# Editing a minibinder against an SCP2 domain-containing protein

The target is an SCP2 domain-containing protein from Eubacteriales.

Target sequence: MTFQDAFNEIKGIFSHANVQDYRGHLAIQVTMTGEGGGTFYIEFSDGNVAIEPYDYNDHDVWFISDTNDFLQIARGEMNVVAAYTVGKVRVEGDLGKASEIQRLVGWTRH

Starting binder: SREAEEMLDEYFEMLRDMVDEGAPLIAIKRLLKVIRDVFRNGGVPNTEETMELVALIQEIIEQIEDGSAPREEIKELLEELIERYQ

Modelled complex:
């Protein structure tokens, strides 16, 4: 799997986030390692989402994981907080904001 | 704030499961840091009760990081935290 393949899938998932009523700002830097790895950002702002393969230098949260783990998280197959607790993903920044992503993307809570 | 309460309910349920299953203290500490940050930054009212919960969370984190407290003492504090939240 190439970075472009992984990024396109992730962009498709996050583009459907339920952001119509969102009035805050949340900037997320993502670094995926291993096969298909690369860097991109996700920005939620005033009812909009932007996903671009560039750095967001003043991000609120930075996720670091291998590509397969992040894909499982993005698909809702792996709970992001659980992944963080067991060390499958490294999360730096505001952990309360990091967990908010689950609600915005519509991931099922377990 | 409704949203923060729902997140906290989920995270305390995860915490109970971890304690019951004997999860590594490093995993428990990571979850405690998530819970602490929701209380501090997630739109939860700053009441005497929430301040006491945050203080207990911080105490448990510090004891895990110090490494001198027996797991049984850490477990007792975790159970007290969970009970107080309920």
């Amino acid at each position: 799997m190439t970075f472009q393949d992984a990024f396109n899938e992730i962009k498709g998932i996050f583009s459907h986030a339920n952001v119509q009523d969102y009035r805050g700002h949340l900037a997320i830097q993502v670094t995926m390692t291993g096969e298909g790895g690369g860097t991109f950002y996700i920005e939620f702002s005033d009812g909009n989402v932007a996903i671009e393969p560039y750095d967001y230098n003043d991000h609120d949260v930075w996720f670091i994981s291998d590509t397969n783990d992040f894909l499982q998280i993005a698909r809702g197959e792996m709970n992001v907080v659980a992944a963080y607790t067991v060390g499958k993903v490294r999360v730096e920044g505001d952990l309360g904001k990091a967990s908010e992503i689950q609600r915005l993307v519509g991931w099922t809570r377990h | 704030s409704r949203e923060a309460e729902e997140m906290l309910d989920e995270y305390f349920e995860m915490l109970r499961d971890m304690v019951d299953e004997g999860a590594p203290l490093i995993a428990i500490k990571r979850l405690l840091k998530v819970i602490r940050d929701v209380f501090r930054n997630g739109g939860v009212p700053n009441t005497e009760e929430t301040m006491e919960l945050v203080a207990l969370i911080q105490e448990i984190i510090e004891q895990i990081e110090d490494g001198s407290a027996p797991r049984e003492e850490i477990k007792e504090l975790l159970e007290e935290l969970i009970e107080r939240y309920q």

Every structure and outcome here is predicted by computation, not measured.

## Trial 1: A27E, V34F, P70S

On binder helix 2, A27 touches target T85 and V34 touches target Y84 and L95, while the binder's loop residue P70 has no steady contact. What do A27E, V34F and P70S do together?

Prediction: The design ranks far higher and becomes the running best. E27 adds target V86, and F34 spans target V81, Y84, L95 and S99. Binder R30 gains a backbone hydrogen bond to target Y84, while binder Y11 loses target S99. The phenyl ring plausibly fills a largely hydrophobic patch, though no edit is isolated.

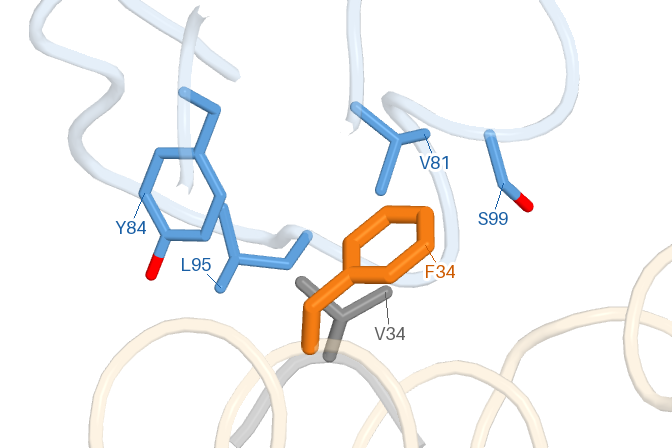
V34F beside target V81, Y84, L95 and S99, with the old side chain gray, the new orange and target residues blue. In every panel, a dashed line is a polar contact in that particular model; a bond that most other predictions lack is treated as absent in the text.

## Trial 2: Y11F

On binder helix 1, Y11 now touches target V81 and hydrogen-bonds to Q102. What happens when Y11F removes its hydroxyl?

Prediction: It ranks far lower. F11 keeps target V81 but loses Q102, suggesting that the hydroxyl's bond matters.

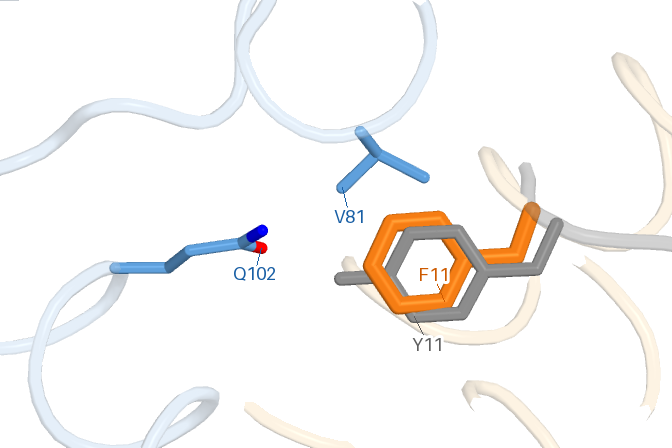
Y11F beside target V81 and Q102.

## Trial 3: E10D, K29H

Binder E10, on helix 1, hydrogen-bonds to target N79; K29, on binder helix 2, has no steady partner. How do E10D and K29H fare?

Prediction: The pair ranks higher and is carried forward. D10 trades target N79 for a salt bridge with R109, while H29 stays off the interface. The charge pairing is the likelier cause, although the edits are not separated.

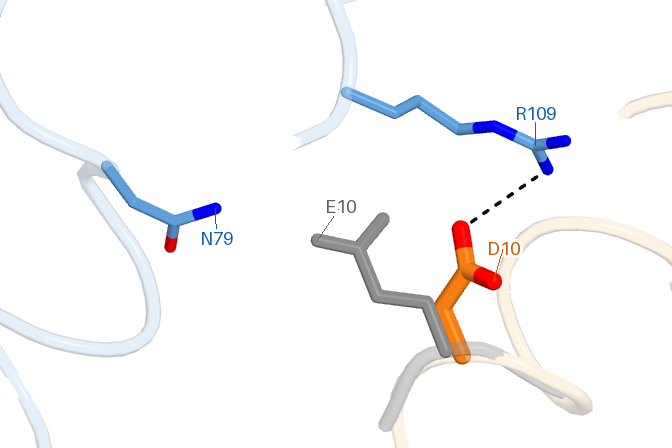
E10D with target N79 and R109.

## Trial 4: M7I, Y11L, D37E

Binder M7 touches target S99, Y11 meets target V81 and Q102, and D37 rests against target L95. What follows from M7I, Y11L and D37E?

Prediction: This variant ranks lower than the running best. I7 meets target R103, L11 keeps only target V81, and E37 adds target G96. Losing the Q102 bond and binder D10's salt bridge may outweigh the new packing.

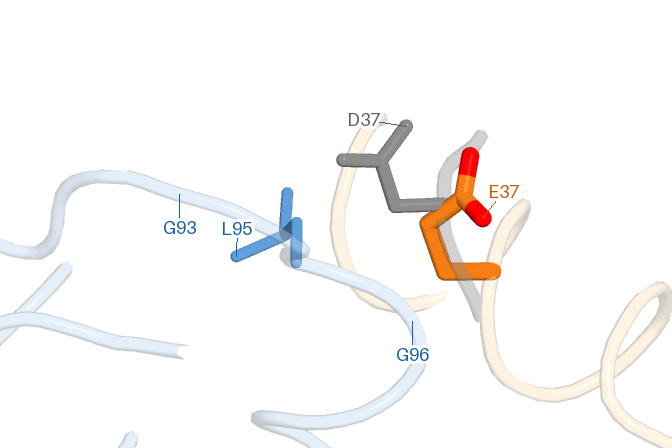
D37E near target G93, L95 and G96.

## Trial 5: D10E, E27A, F34V

Binder D10 pairs with target R109, E27 touches target T85 and V86, and F34 covers target V81, L95 and S99. What if D10E, E27A and F34V restore the starting residues?

Prediction: The reversal ranks far lower. E10 returns to target N79, A27 touches only target T85, and V34 only target Y84. Both the missing salt bridge and the reduced packing may contribute.

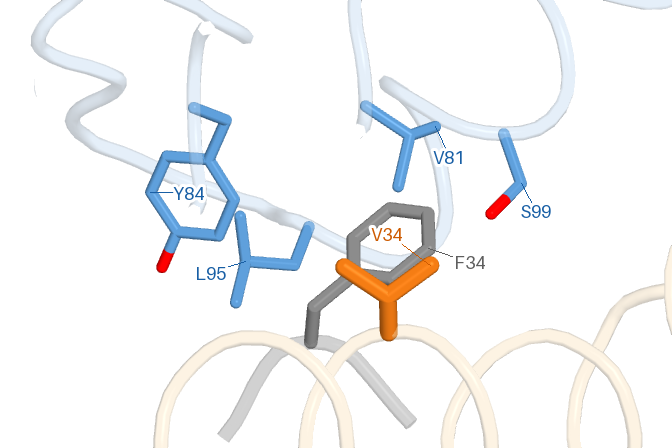
F34V among target V81, Y84, L95 and S99.

## Trial 6: M18F, E27P, F34M

Binder M18 and E27 both touch target T85, and F34 occupies the hydrophobic patch. Where do M18F, E27P and F34M rank?

Prediction: Far lower, with no reliable placement on the target. Proline may disrupt helix 2, but the other edits could share responsibility.

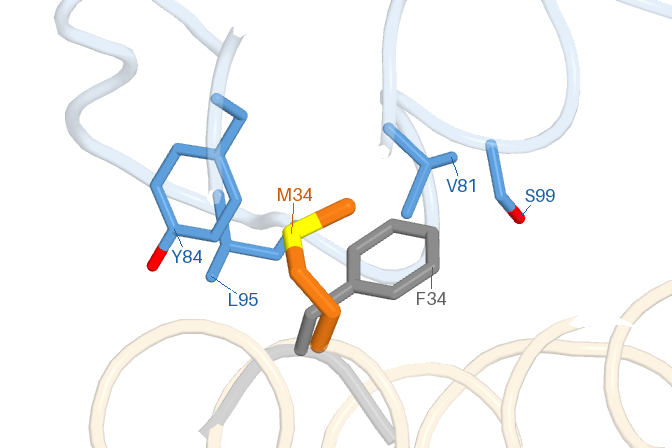
F34M overlaid on the earlier pose, with target V81, Y84, L95 and S99.

## Trial 7: R30Y

On binder helix 2, R30 lies against target Y84 and T85, with backbone hydrogen bonds to both. What does R30Y do?

Prediction: The design ranks far lower, and the complex is too uncertain to read. A rigid ring probably cannot reproduce arginine's flexible reach and hydrogen bonding.

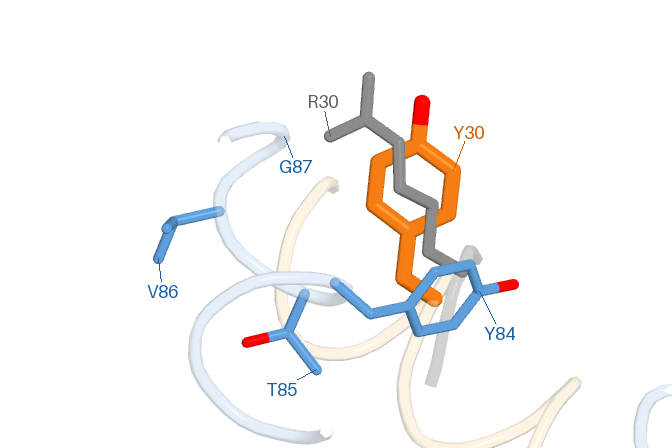
R30Y beside target Y84, T85, V86 and G87.

## Trial 8: M7Y

M7, on binder helix 1, rests against target S99. How does M7Y change the ranking?

Prediction: It ranks far higher, and Y7 joins the running best. The tyrosine lies against target Q102 and R109, probably offering these long polar side chains a broader surface than methionine can.

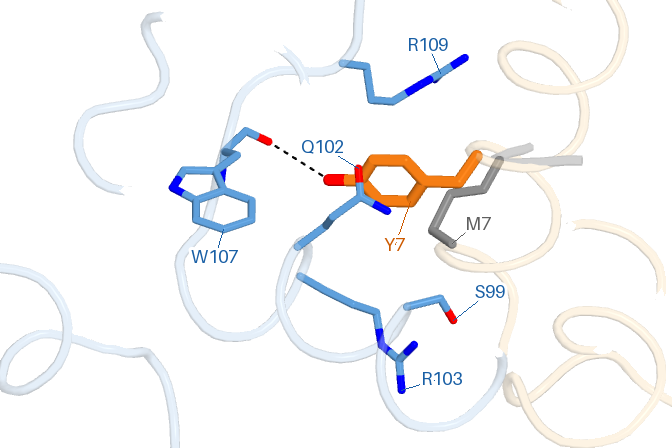
M7Y with target S99, Q102, R103, W107 and R109.

## Trial 9: R30A

Binder R30 still engages target Y84 and T85. What if R30A trims it to a methyl group?

Prediction: The variant ranks far lower, and the binder shifts. A30 retains contact and a backbone hydrogen bond with target T85 but loses Y84, while binder M18 and E27 leave T85. Arginine appears to help position its neighbours.

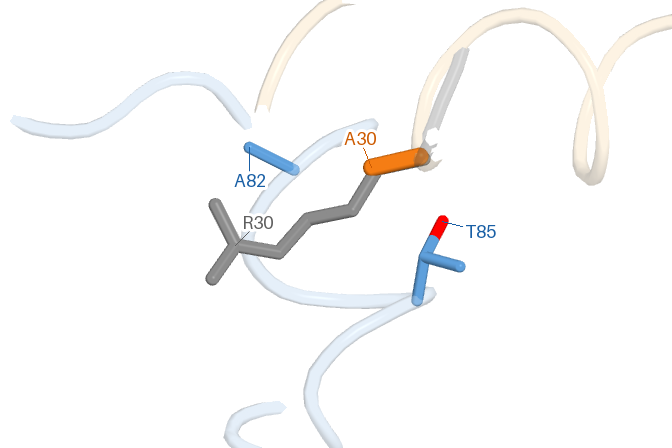
R30A with target A82 and T85, the old binder overlaid on the new pose.

## Trial 10: V38I

On binder helix 2, V38 only grazes target G96 and S99. What comes of adding one carbon with V38I?

Prediction: It ranks far lower. I38 just brushes target S99, while binder M18 loses target T85 and F34 loses target Y84. Extra bulk may nudge the helices, though these contacts hardly explain so large a drop.

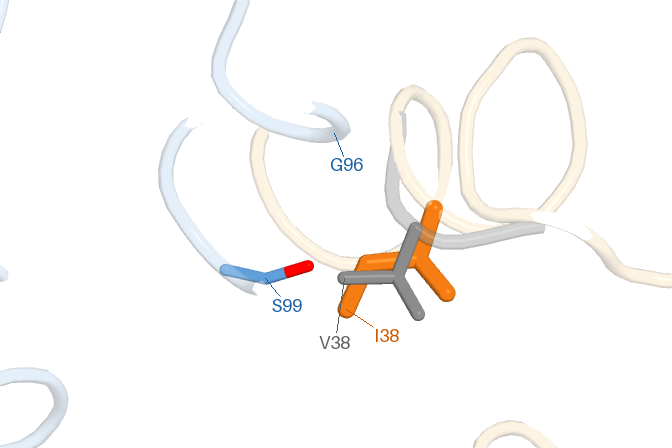
V38I near target G96 and S99.

## Trial 11: Y11S

Binder Y11 links target V81 and Q102. How does Y11S, a hydroxyl without the ring, compare?

Prediction: Serine ranks far lower. It scarcely reaches target V81 and makes no bond to Q102. Taken with Y11F, this suggests that the position needs both ring and hydroxyl.

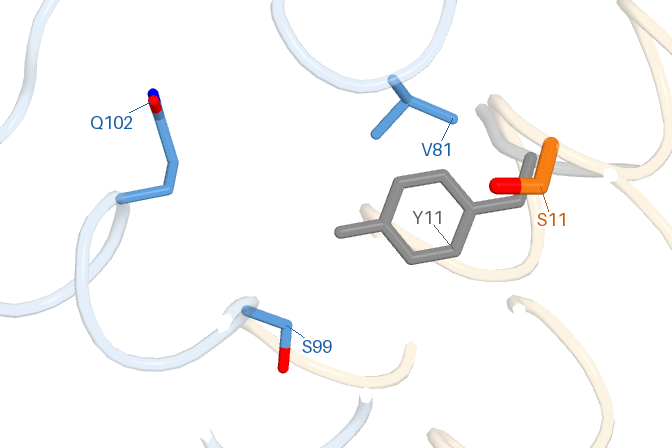
Y11S with target V81, S99 and Q102.

## Trial 12: E6I, R30Y

On binder helix 1, E6 forms a salt bridge and a backbone hydrogen bond with target R109; binder R30 engages target Y84 and T85. What do E6I and R30Y yield?

Prediction: Together they rank far lower. I6 touches target R109 without either bond, and Y30 keeps its packing but loses the bond to target T85's backbone. Packing apparently cannot replace these polar links.

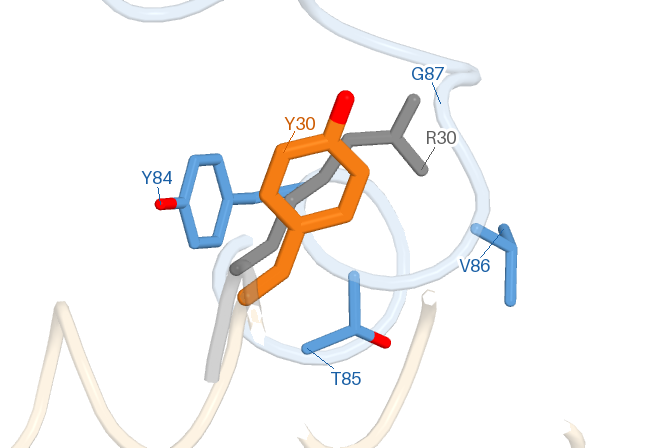
R30Y against target Y84, T85, V86 and G87.

## Trial 13: F34D

Binder F34 covers target V81, Y84, L95 and S99. What happens with F34D?

Prediction: Aspartate ranks far lower, and no dependable arrangement emerges. Burying a short, charged side chain in this mostly nonpolar patch is probably costly.

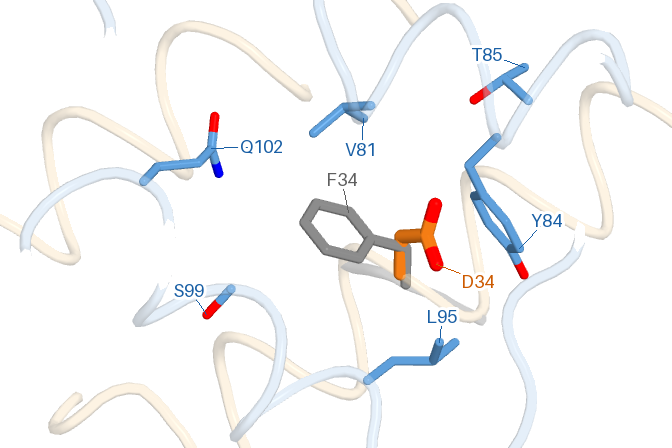
F34D overlaid on the earlier pose, with target V81, Y84, T85, L95, S99 and Q102.

## Trial 14: F34Y

With binder F34 in that same patch, what does the added hydroxyl of F34Y bring?

Prediction: The design ranks far lower. Y34 gains a hydrogen bond to target Q102 but loses L95, and binder R30 loses its bond to target Y84. Accommodating the hydroxyl may unseat the ring.

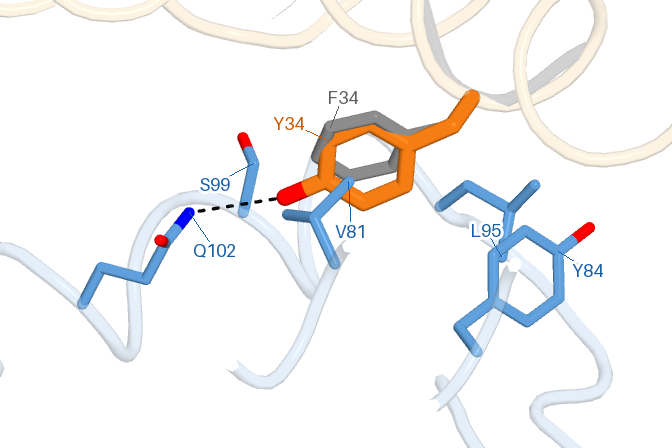
F34Y among target V81, Y84, L95, S99 and Q102.

## Trial 15: M14L, R30N

On binder helix 1, M14 touches target V81 and A82, while binder R30 bonds to target Y84 and T85. How do M14L and R30N fare?

Prediction: They rank far lower. L14 keeps the same partners, whereas N30 loses the bond to target Y84. Asparagine's shorter reach is a plausible cause, though leucine may contribute.

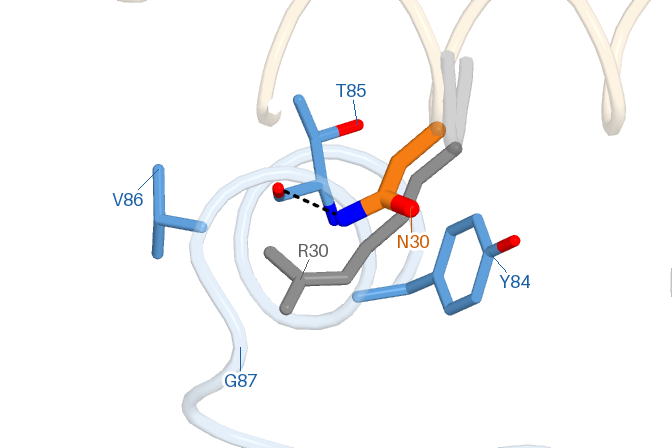
R30N beside target Y84, T85, V86 and G87.

## Trial 16: F34V, N41E, G42S

Binder F34 fills the patch, N41 touches target G96, and the binder's loop residue G42 skims target G96, S99 and R103. What about F34V, N41E and G42S?

Prediction: This combination ranks far lower. V34 keeps only target Y84, S42 has no steady contact, and binder E41 and D37 sit near target D94. Lost packing and repulsion between acids probably both count.

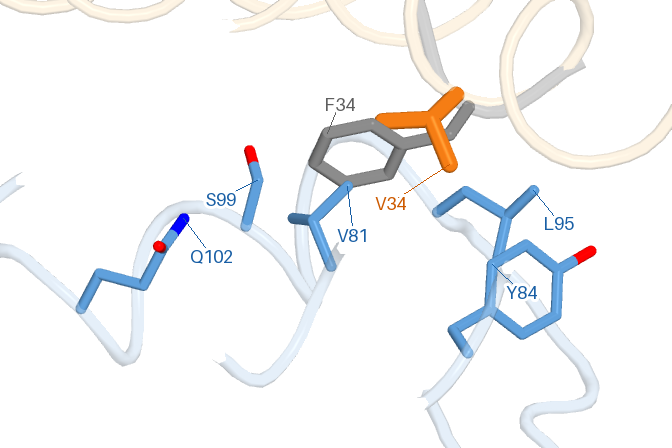
F34V with target V81, Y84, L95, S99 and Q102.

## Trial 17: E6D, E27M, D37N

Binder E6 pairs with target R109, E27 touches target T85 and V86, and D37 meets target L95. Where do E6D, E27M and D37N rank?

Prediction: Far lower than the running best. D6 loses the salt bridge, M27 loses target T85, and N37 keeps target L95. Binder F34 also leaves target Y84 and L95, so the cost may be spread across the interface.

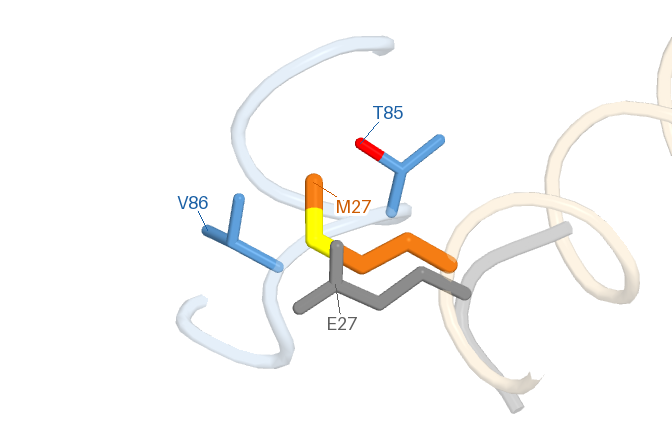
E27M beside target T85 and V86.

## Trial 18: Y7F, R30M, V38I

Binder Y7 touches target Q102 and R109, R30 bonds to target Y84 and T85, and V38 grazes target G96 and S99. What results from Y7F, R30M and V38I?

Prediction: The variant ranks far lower and cannot be placed with confidence. V38I is costly alone, and methionine lacks arginine's hydrogen-bond donors, so the effect of Y7F remains unknown.

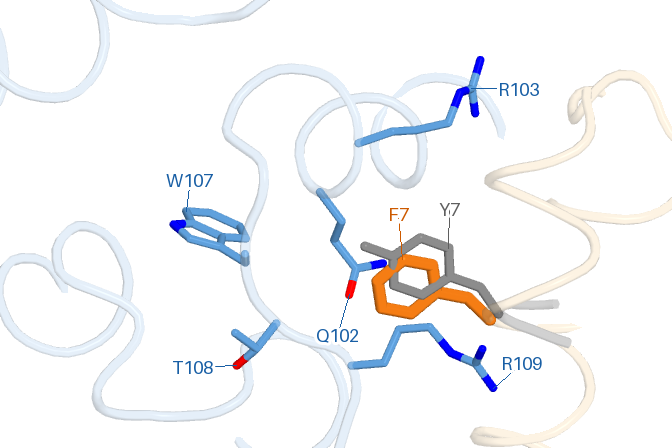
Y7F overlaid on the earlier pose, with target Q102, R103, W107, T108 and R109.

## What the predictions favor

The overall best comes from trial 8. It carries M7Y, E10D, A27E, K29H, V34F and P70S, and ranks far higher than the start.

Final binder: SREAEEYLDDYFEMLRDMVDEGAPLIEIHRLLKFIRDVFRNGGVPNTEETMELVALIQEIIEQIEDGSASREEIKELLEELIERYQ

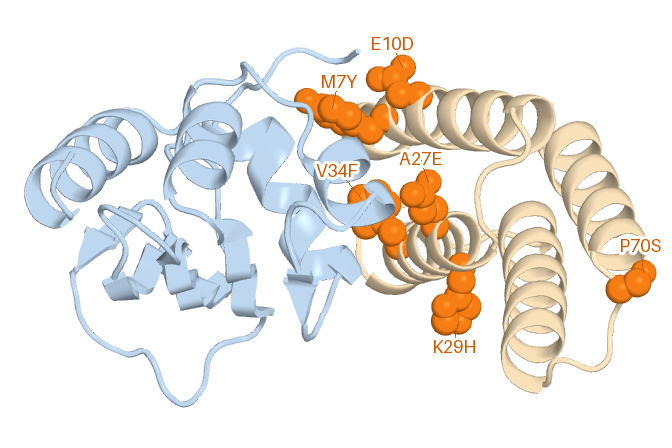
The final complex, with the target pale blue, the binder pale orange and side chains that differ from the start as orange spheres.

On binder helix 1, the predictions favor tyrosine at 7, against target Q102 and R109, and at 11, touching target V81 and bonding to Q102. Acidic E6 and D10 pair with target R109, though neither is tested alone.

On binder helix 2, they favor arginine at 30 for backbone bonds with target Y84 and T85, and phenylalanine at 34 for the patch around target V81, Y84 and L95. They disfavor small or polar side chains at 34, replacing Y11 or R30, extra bulk at 38 and, less certainly, more negative charge near target D94.